Client: My target is an exonuclease from Nakamurella, possibly just one domain of it.

Target sequence: MRADLPGARTRAEQFDQAVLDAAAEMELRWPKDIASIDFAVDDVPPVPAGPIVPHQDIVLDGGVPLTRFTPPGVDSRGRATRARIVVYRRPLELRAGDSGDLADLVAEVLAEQISAVLGGGDAG

My starting design is a 68-residue minibinder: SNKMREYLVKYDVDYEKNGQEEVEEYEERIRVPESERFRFLSEIREEKKKKYGDNFIVFLKKVEEIDQ

Predicted structure:
Amino acid sequence: MRADLPGARTRAEQFDQAVLDAAAEMELRWPKDIASIDFAVDDVPPVPAGPIVPHQDIVLDGGVPLTRFTPPGVDSRGRATRARIVVYRRPLELRAGDSGDLADLVAEVLAEQISAVLGGGDAG
Amino acid sequence: SNKMREYLVKYDVDYEKNGQEEVEEYEERIRVPESERFRFLSEIREEKKKKYGDNFIVFLKKVEEIDQ
């Protein structure tokens, strides 16, 4: 196990770093809006019951979600929930392939998701 | 950089219990080298796997460096 070496990174850690760096970049571009959005990484999107219809809350590649936005709301227990974006690791890794540009792709797709949500919503 | 930094990390764990979606909120102070901030997320997942198994998601709410 190489987890105790400072420079060694697993593929999952490389992806986590890319998402954290991208989120920091998005905070510079949209500082007030990003403060209210929670971020997560998941390996694969949920299996849909049917075809996913294009929507401002989902960035798709060939019908496969790369990211998904969930607006703020109320959970099943009546508690307020914050806005969320989930970034899906496996589809993004597949799209990046062996190029080594995974970090740039993550930042691009995250920016696309945030732009779609903010541009699709009315200005406050 | 090998300088240790302390972060206040607020996060939620979404999981399923008895067929119901559940959320547990966490707030932790984590010390890591500045160049290795990614490690707190992987460490959180390893720790939470012991409690929640394989079916959970960590949502980062806030990662803030603690000033001295």
């Amino acid at each position: 196990m190489r987890a105790d070496l400072p420079g060694a990174r697993t593929r999952a850690e490389q992806f986590d770093q890319a998402v954290l760096d991208a989120a920091a970049e998005m905070e510079l571009r949209w500082p007030k809006d990003i403060a209210s959005i929670d971020f997560a990484v998941d390996d694969v999107p949920p299996v849909p019951a049917g075809p996913i219809v294009p929507h401002q809350d989902i960035v798709l590649d060939g019908g496969v979600p790369l990211t998904r936005f969930t607006p703020p709301g109320v959970d099943s227990r009546g508690r307020a929930t914050r806005a969320r974006i989930v970034v899906y690791r496996r589809p993004l890794e597949l799209r990046a392939g062996d190029s080594g540009d995974l970090a740039d792709l993550v930042a691009e797709v995250l920016a696309e998701q945030i732009s779609a949500v903010l541009g699709g919503g009315d200005a406050g | 950089s090998n300088k240790m930094r302390e972060y206040l990390v607020k996060y939620d764990v979404d999981y399923e219990k008895n067929g119901q979606e559940e959320v547990e909120e966490y707030e932790e102070r984590i010390r890591v080298p500045e160049s290795e901030r990614f490690r707190f997320l992987s460490e959180i997942r390893e720790e939470k796997k012991k409690k929640y198994g394989d079916n959970f998601i960590v949502f980062l709410k806030k990662v803030e460096e603690i000033d001295q």

Where is the site?

Consultant: It spans a target helix, from A12 to D21, and the neighboring strands, including D38 to D42, R84 and V86. Every structure and outcome we discuss is a computed prediction, with no laboratory measurement behind it. Each variant replaces binder residues in the incumbent, the best design so far, and is compared with it.

Client: What about F38V, S42P and V58F together? In the binder's helix, F38 lies against target R9, E13, D16 and Q17, and S42 grazes E13 and D16. V58, on a strand, brushes target F39 and A40.

Consultant: This variant scores far below the starting design, with no reliable docking arrangement. Proline may disrupt the helix, but the replacements can't be judged separately.

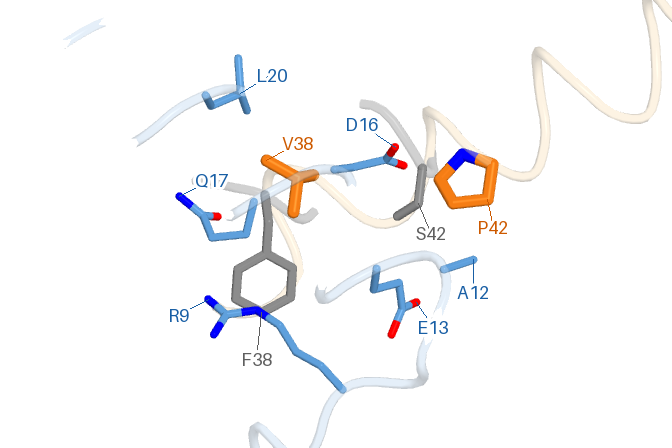
F38V and S42P near target E13, D16 and Q17, with old side chains gray, new ones orange and target residues blue. Only one of the repeated predictions is pictured each time, with dashes for its possible hydrogen bonds; only those that persist from model to model count as bonds in the text.

Client: And F38L alone, exchanging that ring on the target helix for leucine?

Consultant: It is predicted to bind worse. Leucine reaches target E13 and Q17 but loses R9 and D16, so it probably takes up room while covering less surface.

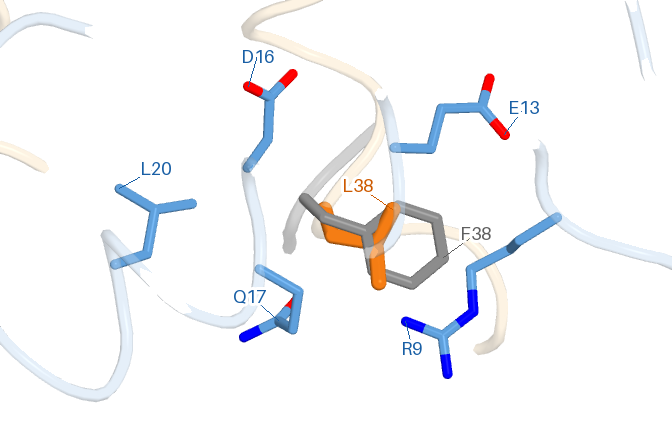
F38L beside target R9, E13, D16 and Q17.

Client: What does F38D do in the same spot?

Consultant: Predicted affinity is lower. Aspartate forms a salt bridge with target R9 and touches Q17, but that apparently can't repay the lost packing, particularly near acidic E13 and D16.

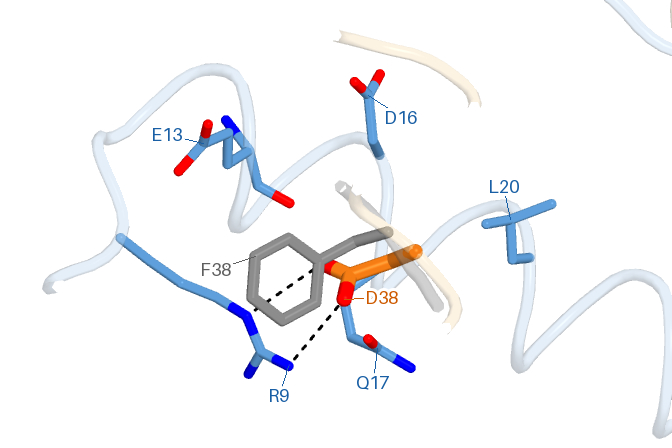
F38D beside target R9, E13, D16 and Q17.

Client: How about S35T, R45K and F59I? S35 skims target R9 and Q17, R45 pairs with D16, and F59, on a strand, covers target D38, A40, R84 and V86.

Consultant: The variant is expected to be a much weaker binder, and its placement is uncertain. Isoleucine may cover the sheet poorly, or lysine may miss D16; neither is isolated.

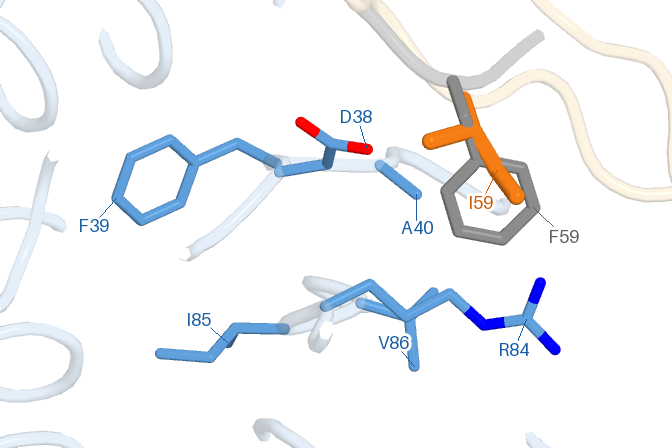
F59I near target D38, A40, R84 and V86.

Client: And S42T, where serine only grazes target E13 and D16?

Consultant: That scores above the starting design and becomes the incumbent. Threonine merely brushes E13, so the contacts don't explain the gain.

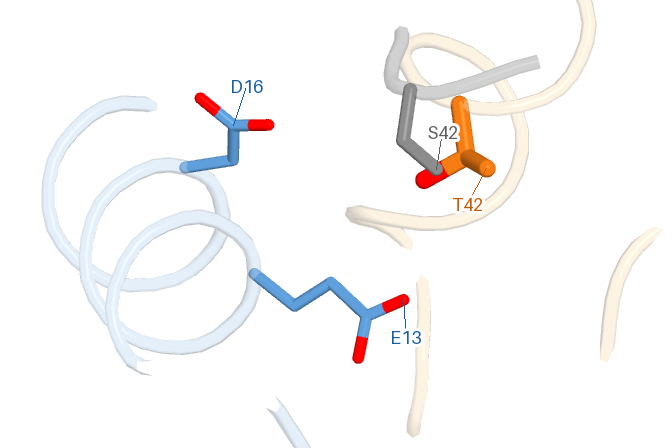
S42T beside target E13 and D16.

Client: What about D12E, D14A and F38V? Both strand aspartates pair with target R84, D12 also sitting near target D38. Binder F38 retains its packing and has a backbone hydrogen bond to Q17.

Consultant: Predicted affinity is far lower. E12 preserves the salt bridge, A14 loses it, and valine meets target E13, D16, Q17 and L20 without the backbone bond. Either loss could contribute.

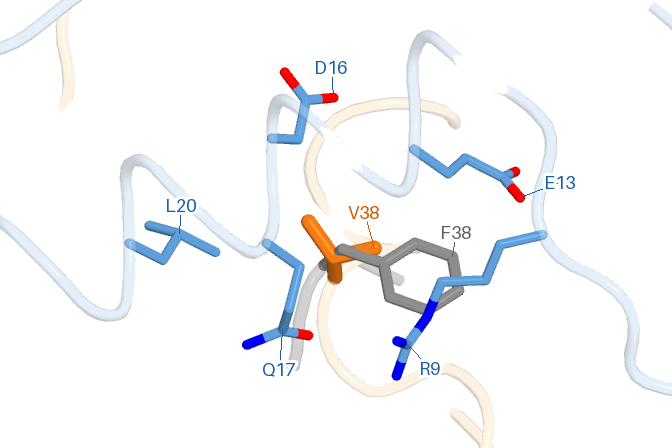
F38V near target E13, D16, Q17 and L20.

Client: And E22L? That strand glutamate makes only slight contact with target R77 in the incumbent.

Consultant: It is predicted to destabilize the complex. Leucine's contact is just as faint. Losing a loose charge attraction is possible, but the contacts offer no clear cause.

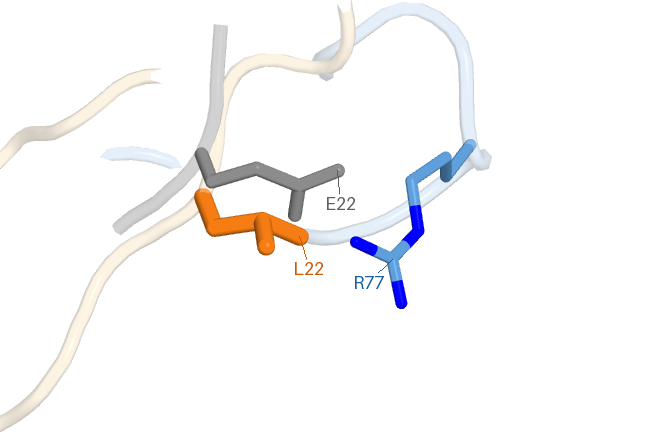
E22L beside target R77.

Client: What happens with F38G, removing the ring that rests on target R9, E13, D16 and Q17?

Consultant: It is predicted to bind better, and joins S42T in the incumbent. Glycine keeps the backbone bond to Q17, while binder T42 now packs against E13 and hydrogen-bonds to D16. Having no side chain probably lets the helices approach closely, which leucine and aspartate, tried before S42T, would not allow.

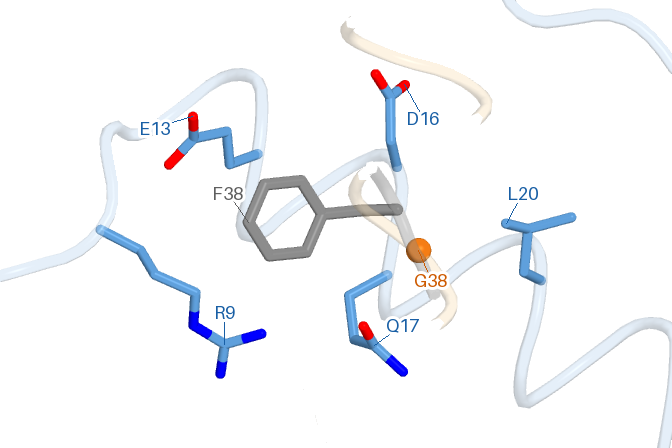
F38G beside target E13, D16 and Q17.

Client: And R45A, at the helix arginine paired with target D16?

Consultant: This one scores below the incumbent. Alanine has no lasting contact with the target, which suggests the salt bridge is useful.

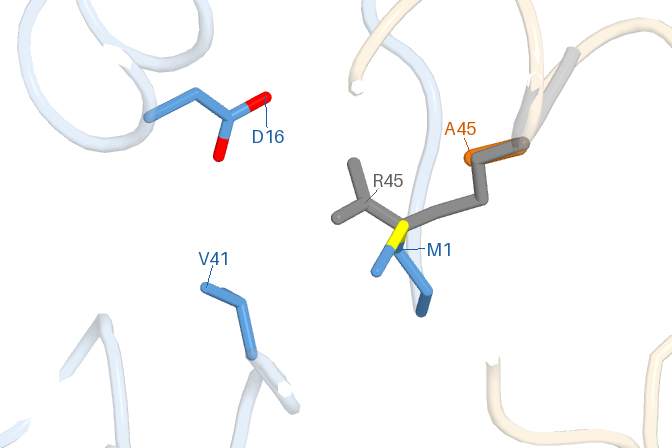
R45A near target D16 and V41.

Client: How do R39K, L60H and K61H fare? R39, in the helix, brushes target E13. On the strand, L60 makes a backbone hydrogen bond with target F39, and K61 rests against target D38.

Consultant: They are predicted to bind far worse. The binder shifts: H61 takes over the backbone bond, H60 meets target A40 and R84, and K39 packs against E13. Binder F59 loses target D38 and A40, so altered strand alignment is a plausible cause.

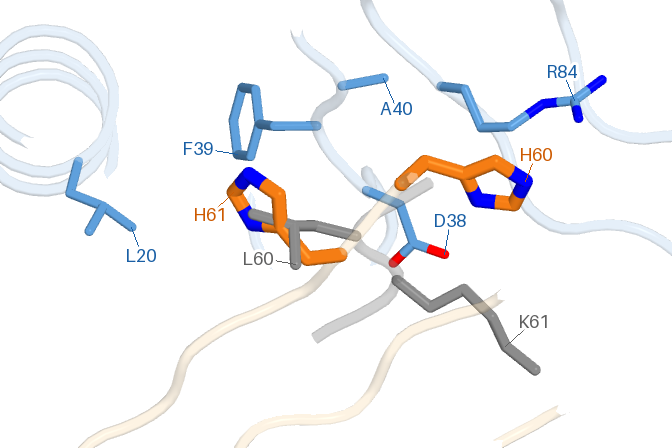
L60H and K61H near target D38, F39, A40 and R84, with the old binder laid onto the new pose.

Client: What about E22L, R37L and E65D? E22 now pairs with target R77, R37 in the helix pairs with D21, and E65 on a strand has no stable contact.

Consultant: Together they are predicted to stabilize the complex, and all are carried forward. Both salt bridges go, and D65 stays out of contact. However, binder L37 and E34 gain backbone hydrogen bonds to target Q17, and T42 bonds to the backbone of A12. The helix may sit more snugly, though no single replacement earns the credit, and E22L alone scored below an earlier incumbent.

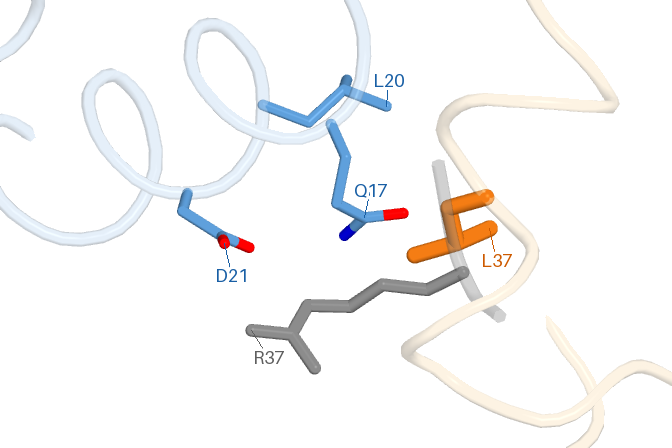
R37L near target Q17, L20 and D21.

Client: And T42Y? Threonine hydrogen-bonds to target D16 and the A12 backbone, and packs against E13.

Consultant: Expect a weaker binder. Tyrosine touches all three and keeps a backbone bond to D16, but the other hydrogen bonds disappear. Its hydroxyl is probably too far out to substitute.

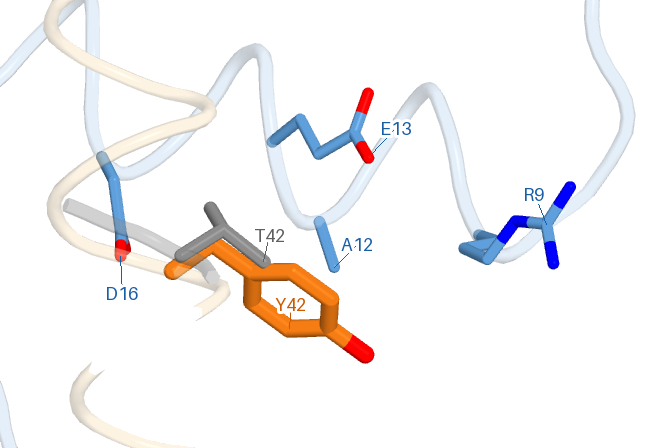
T42Y beside target A12, E13 and D16.

Client: What of V58D, where valine lightly touches target F39, A40 and V41?

Consultant: It scores far below the incumbent, with no dependable pose. Aspartate is a poor strand former and costly to bury, so it may unsettle the binder's strand.

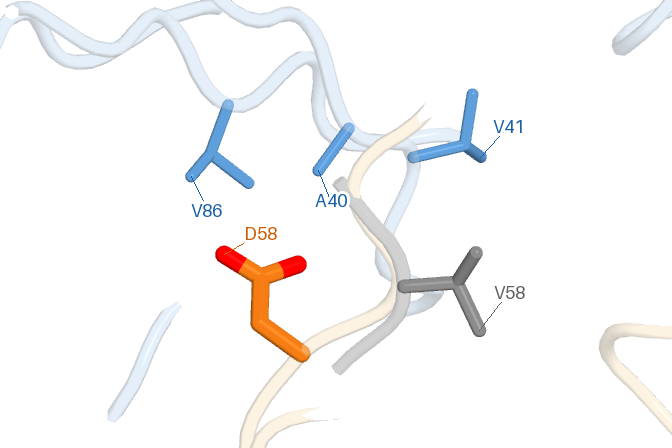
V58D near target A40, V41 and V86, with the variant laid onto the earlier design's pose.

Client: And R39K by itself? Arginine now bonds to the backbone of target L5, and both packs and pairs with E13.

Consultant: Predicted affinity is about the same, so the incumbent stays. Lysine keeps only the E13 packing, suggesting those polar contacts are dispensable. That also points toward the histidines in the earlier combination, though the background differs.

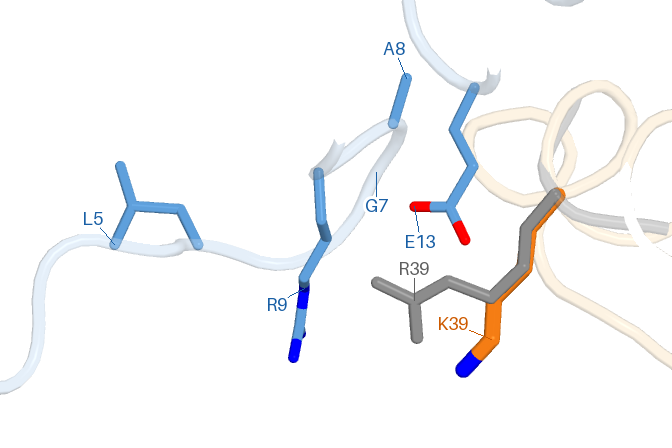
R39K near target L5 and E13.

Client: How about T42R, replacing the threonine nestled against target A12, E13 and D16?

Consultant: It is predicted to destabilize the complex greatly. Arginine forms no salt bridge despite the nearby acids, and of threonine's hydrogen bonds only the backbone one to D16 survives. Binder L60 also loses target L20. Like tyrosine, arginine is probably too large.

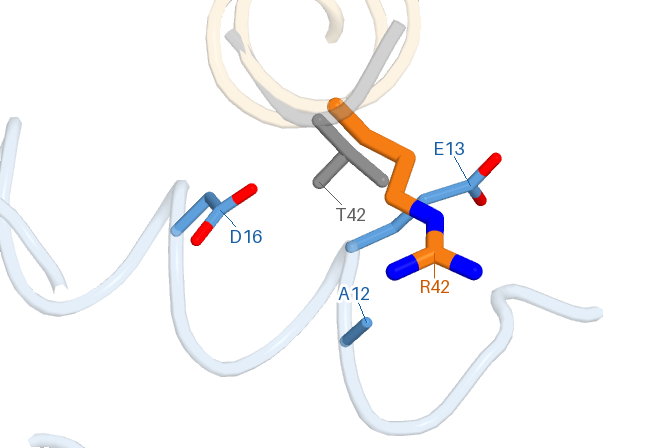
T42R beside target A12, E13 and D16.

Client: And Q20I, at a strand glutamine that skims target R77?

Consultant: It scores level with the incumbent and isn't kept. Isoleucine also just skims R77, so this position seems peripheral.

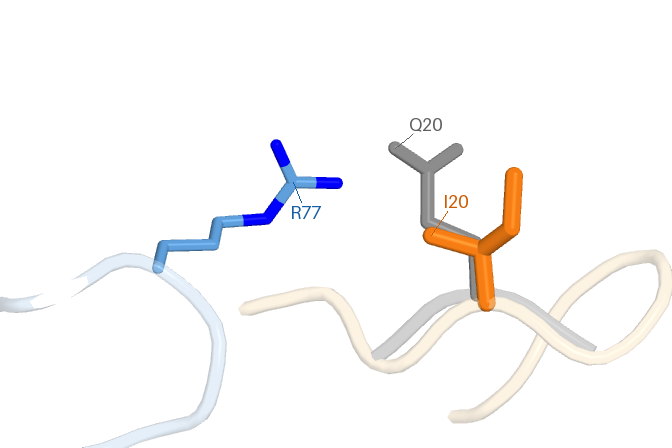
Q20I beside target R77.

Client: What about E43I? That helix glutamate sits near the like charge of target E13.

Consultant: Predicted binding is essentially unchanged, and the incumbent stands. Isoleucine makes no persistent contact. The repulsion goes, but so does binder T42's bond to target A12, and the effects may cancel.

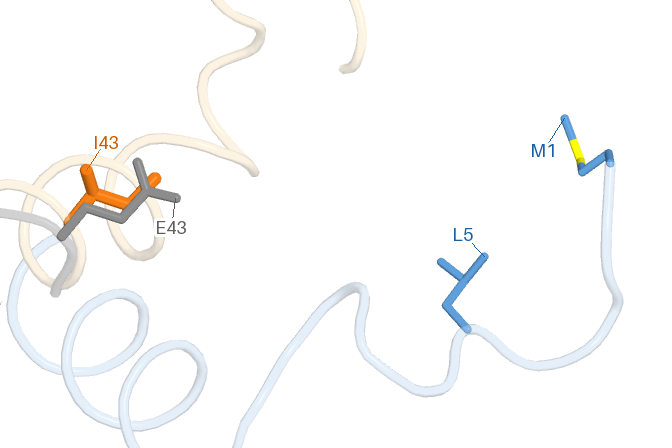
E43I near target M1 and L5.

Client: And E43N, I57L and V63I? E43 is near target E13; on the strand, I57 packs against A40 and V86, and V63 grazes target L20.

Consultant: The variant scores about the same and isn't adopted. N43 brushes E13, L57 moves to target D42, and I63 picks up L20 as binder L60 loses it. This looks like an even trade.

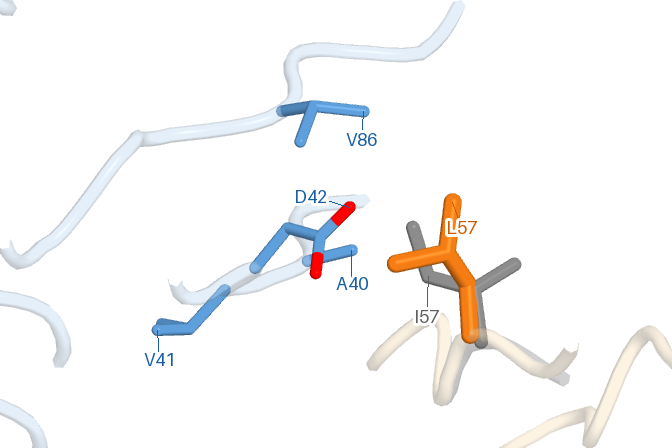
I57L near target A40, D42 and V86.

Client: What does D14E do to the aspartate paired with target R84?

Consultant: It is expected to bind about as well, leaving the incumbent in place. Glutamate keeps the salt bridge, so either length seems to serve.

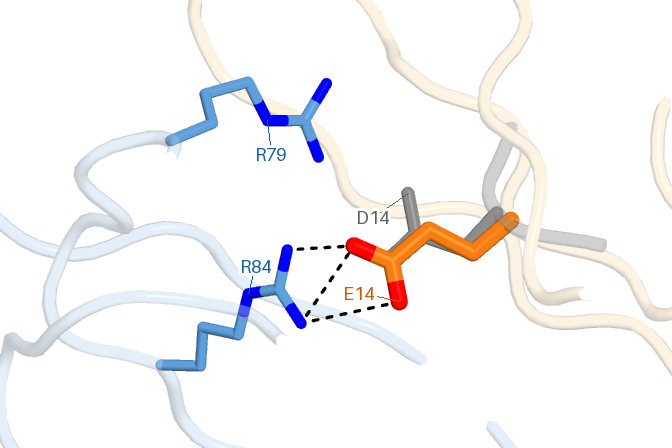
D14E near target R79 and R84.

Client: Which design is best overall?

Consultant: The one carrying E22L, R37L, F38G, S42T and E65D. It scores far above the start, and its interface is predicted with confidence.

Final sequence: SNKMREYLVKYDVDYEKNGQELVEEYEERIRVPESELGRFLTEIREEKKKKYGDNFIVFLKKVEDIDQ

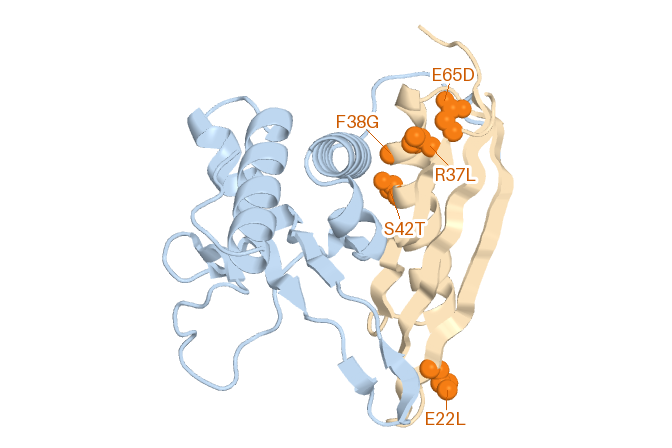
The final complex, with the target pale blue, the binder pale orange and side chains that differ from the start as orange spheres.

Client: So what does this target want from a binder?

Consultant: The predictions favor a helix lying close against target A12, E13, D16 and Q17. That means glycine at binder position 38, a compact hydrogen-bonding threonine at 42, and arginine at 45 to pair with D16, with L41 packing against target D16 and L20.

They also favor a strand paired with target F39 through the backbone of binder L60. Hydrophobic I57 and F59 cover target A40 and V86, and an acid at binder position 14 meets R84, although those contacts are never removed singly. Binder positions 20, 39 and 43 appear more tolerant.

They disfavor leucine or aspartate at binder position 38, bulky residues at 42, alanine at 45, aspartate at 58 and, less certainly, histidines at 60 and 61. A new salt bridge doesn't ensure higher predicted affinity here; close fit between the helices appears to count for more.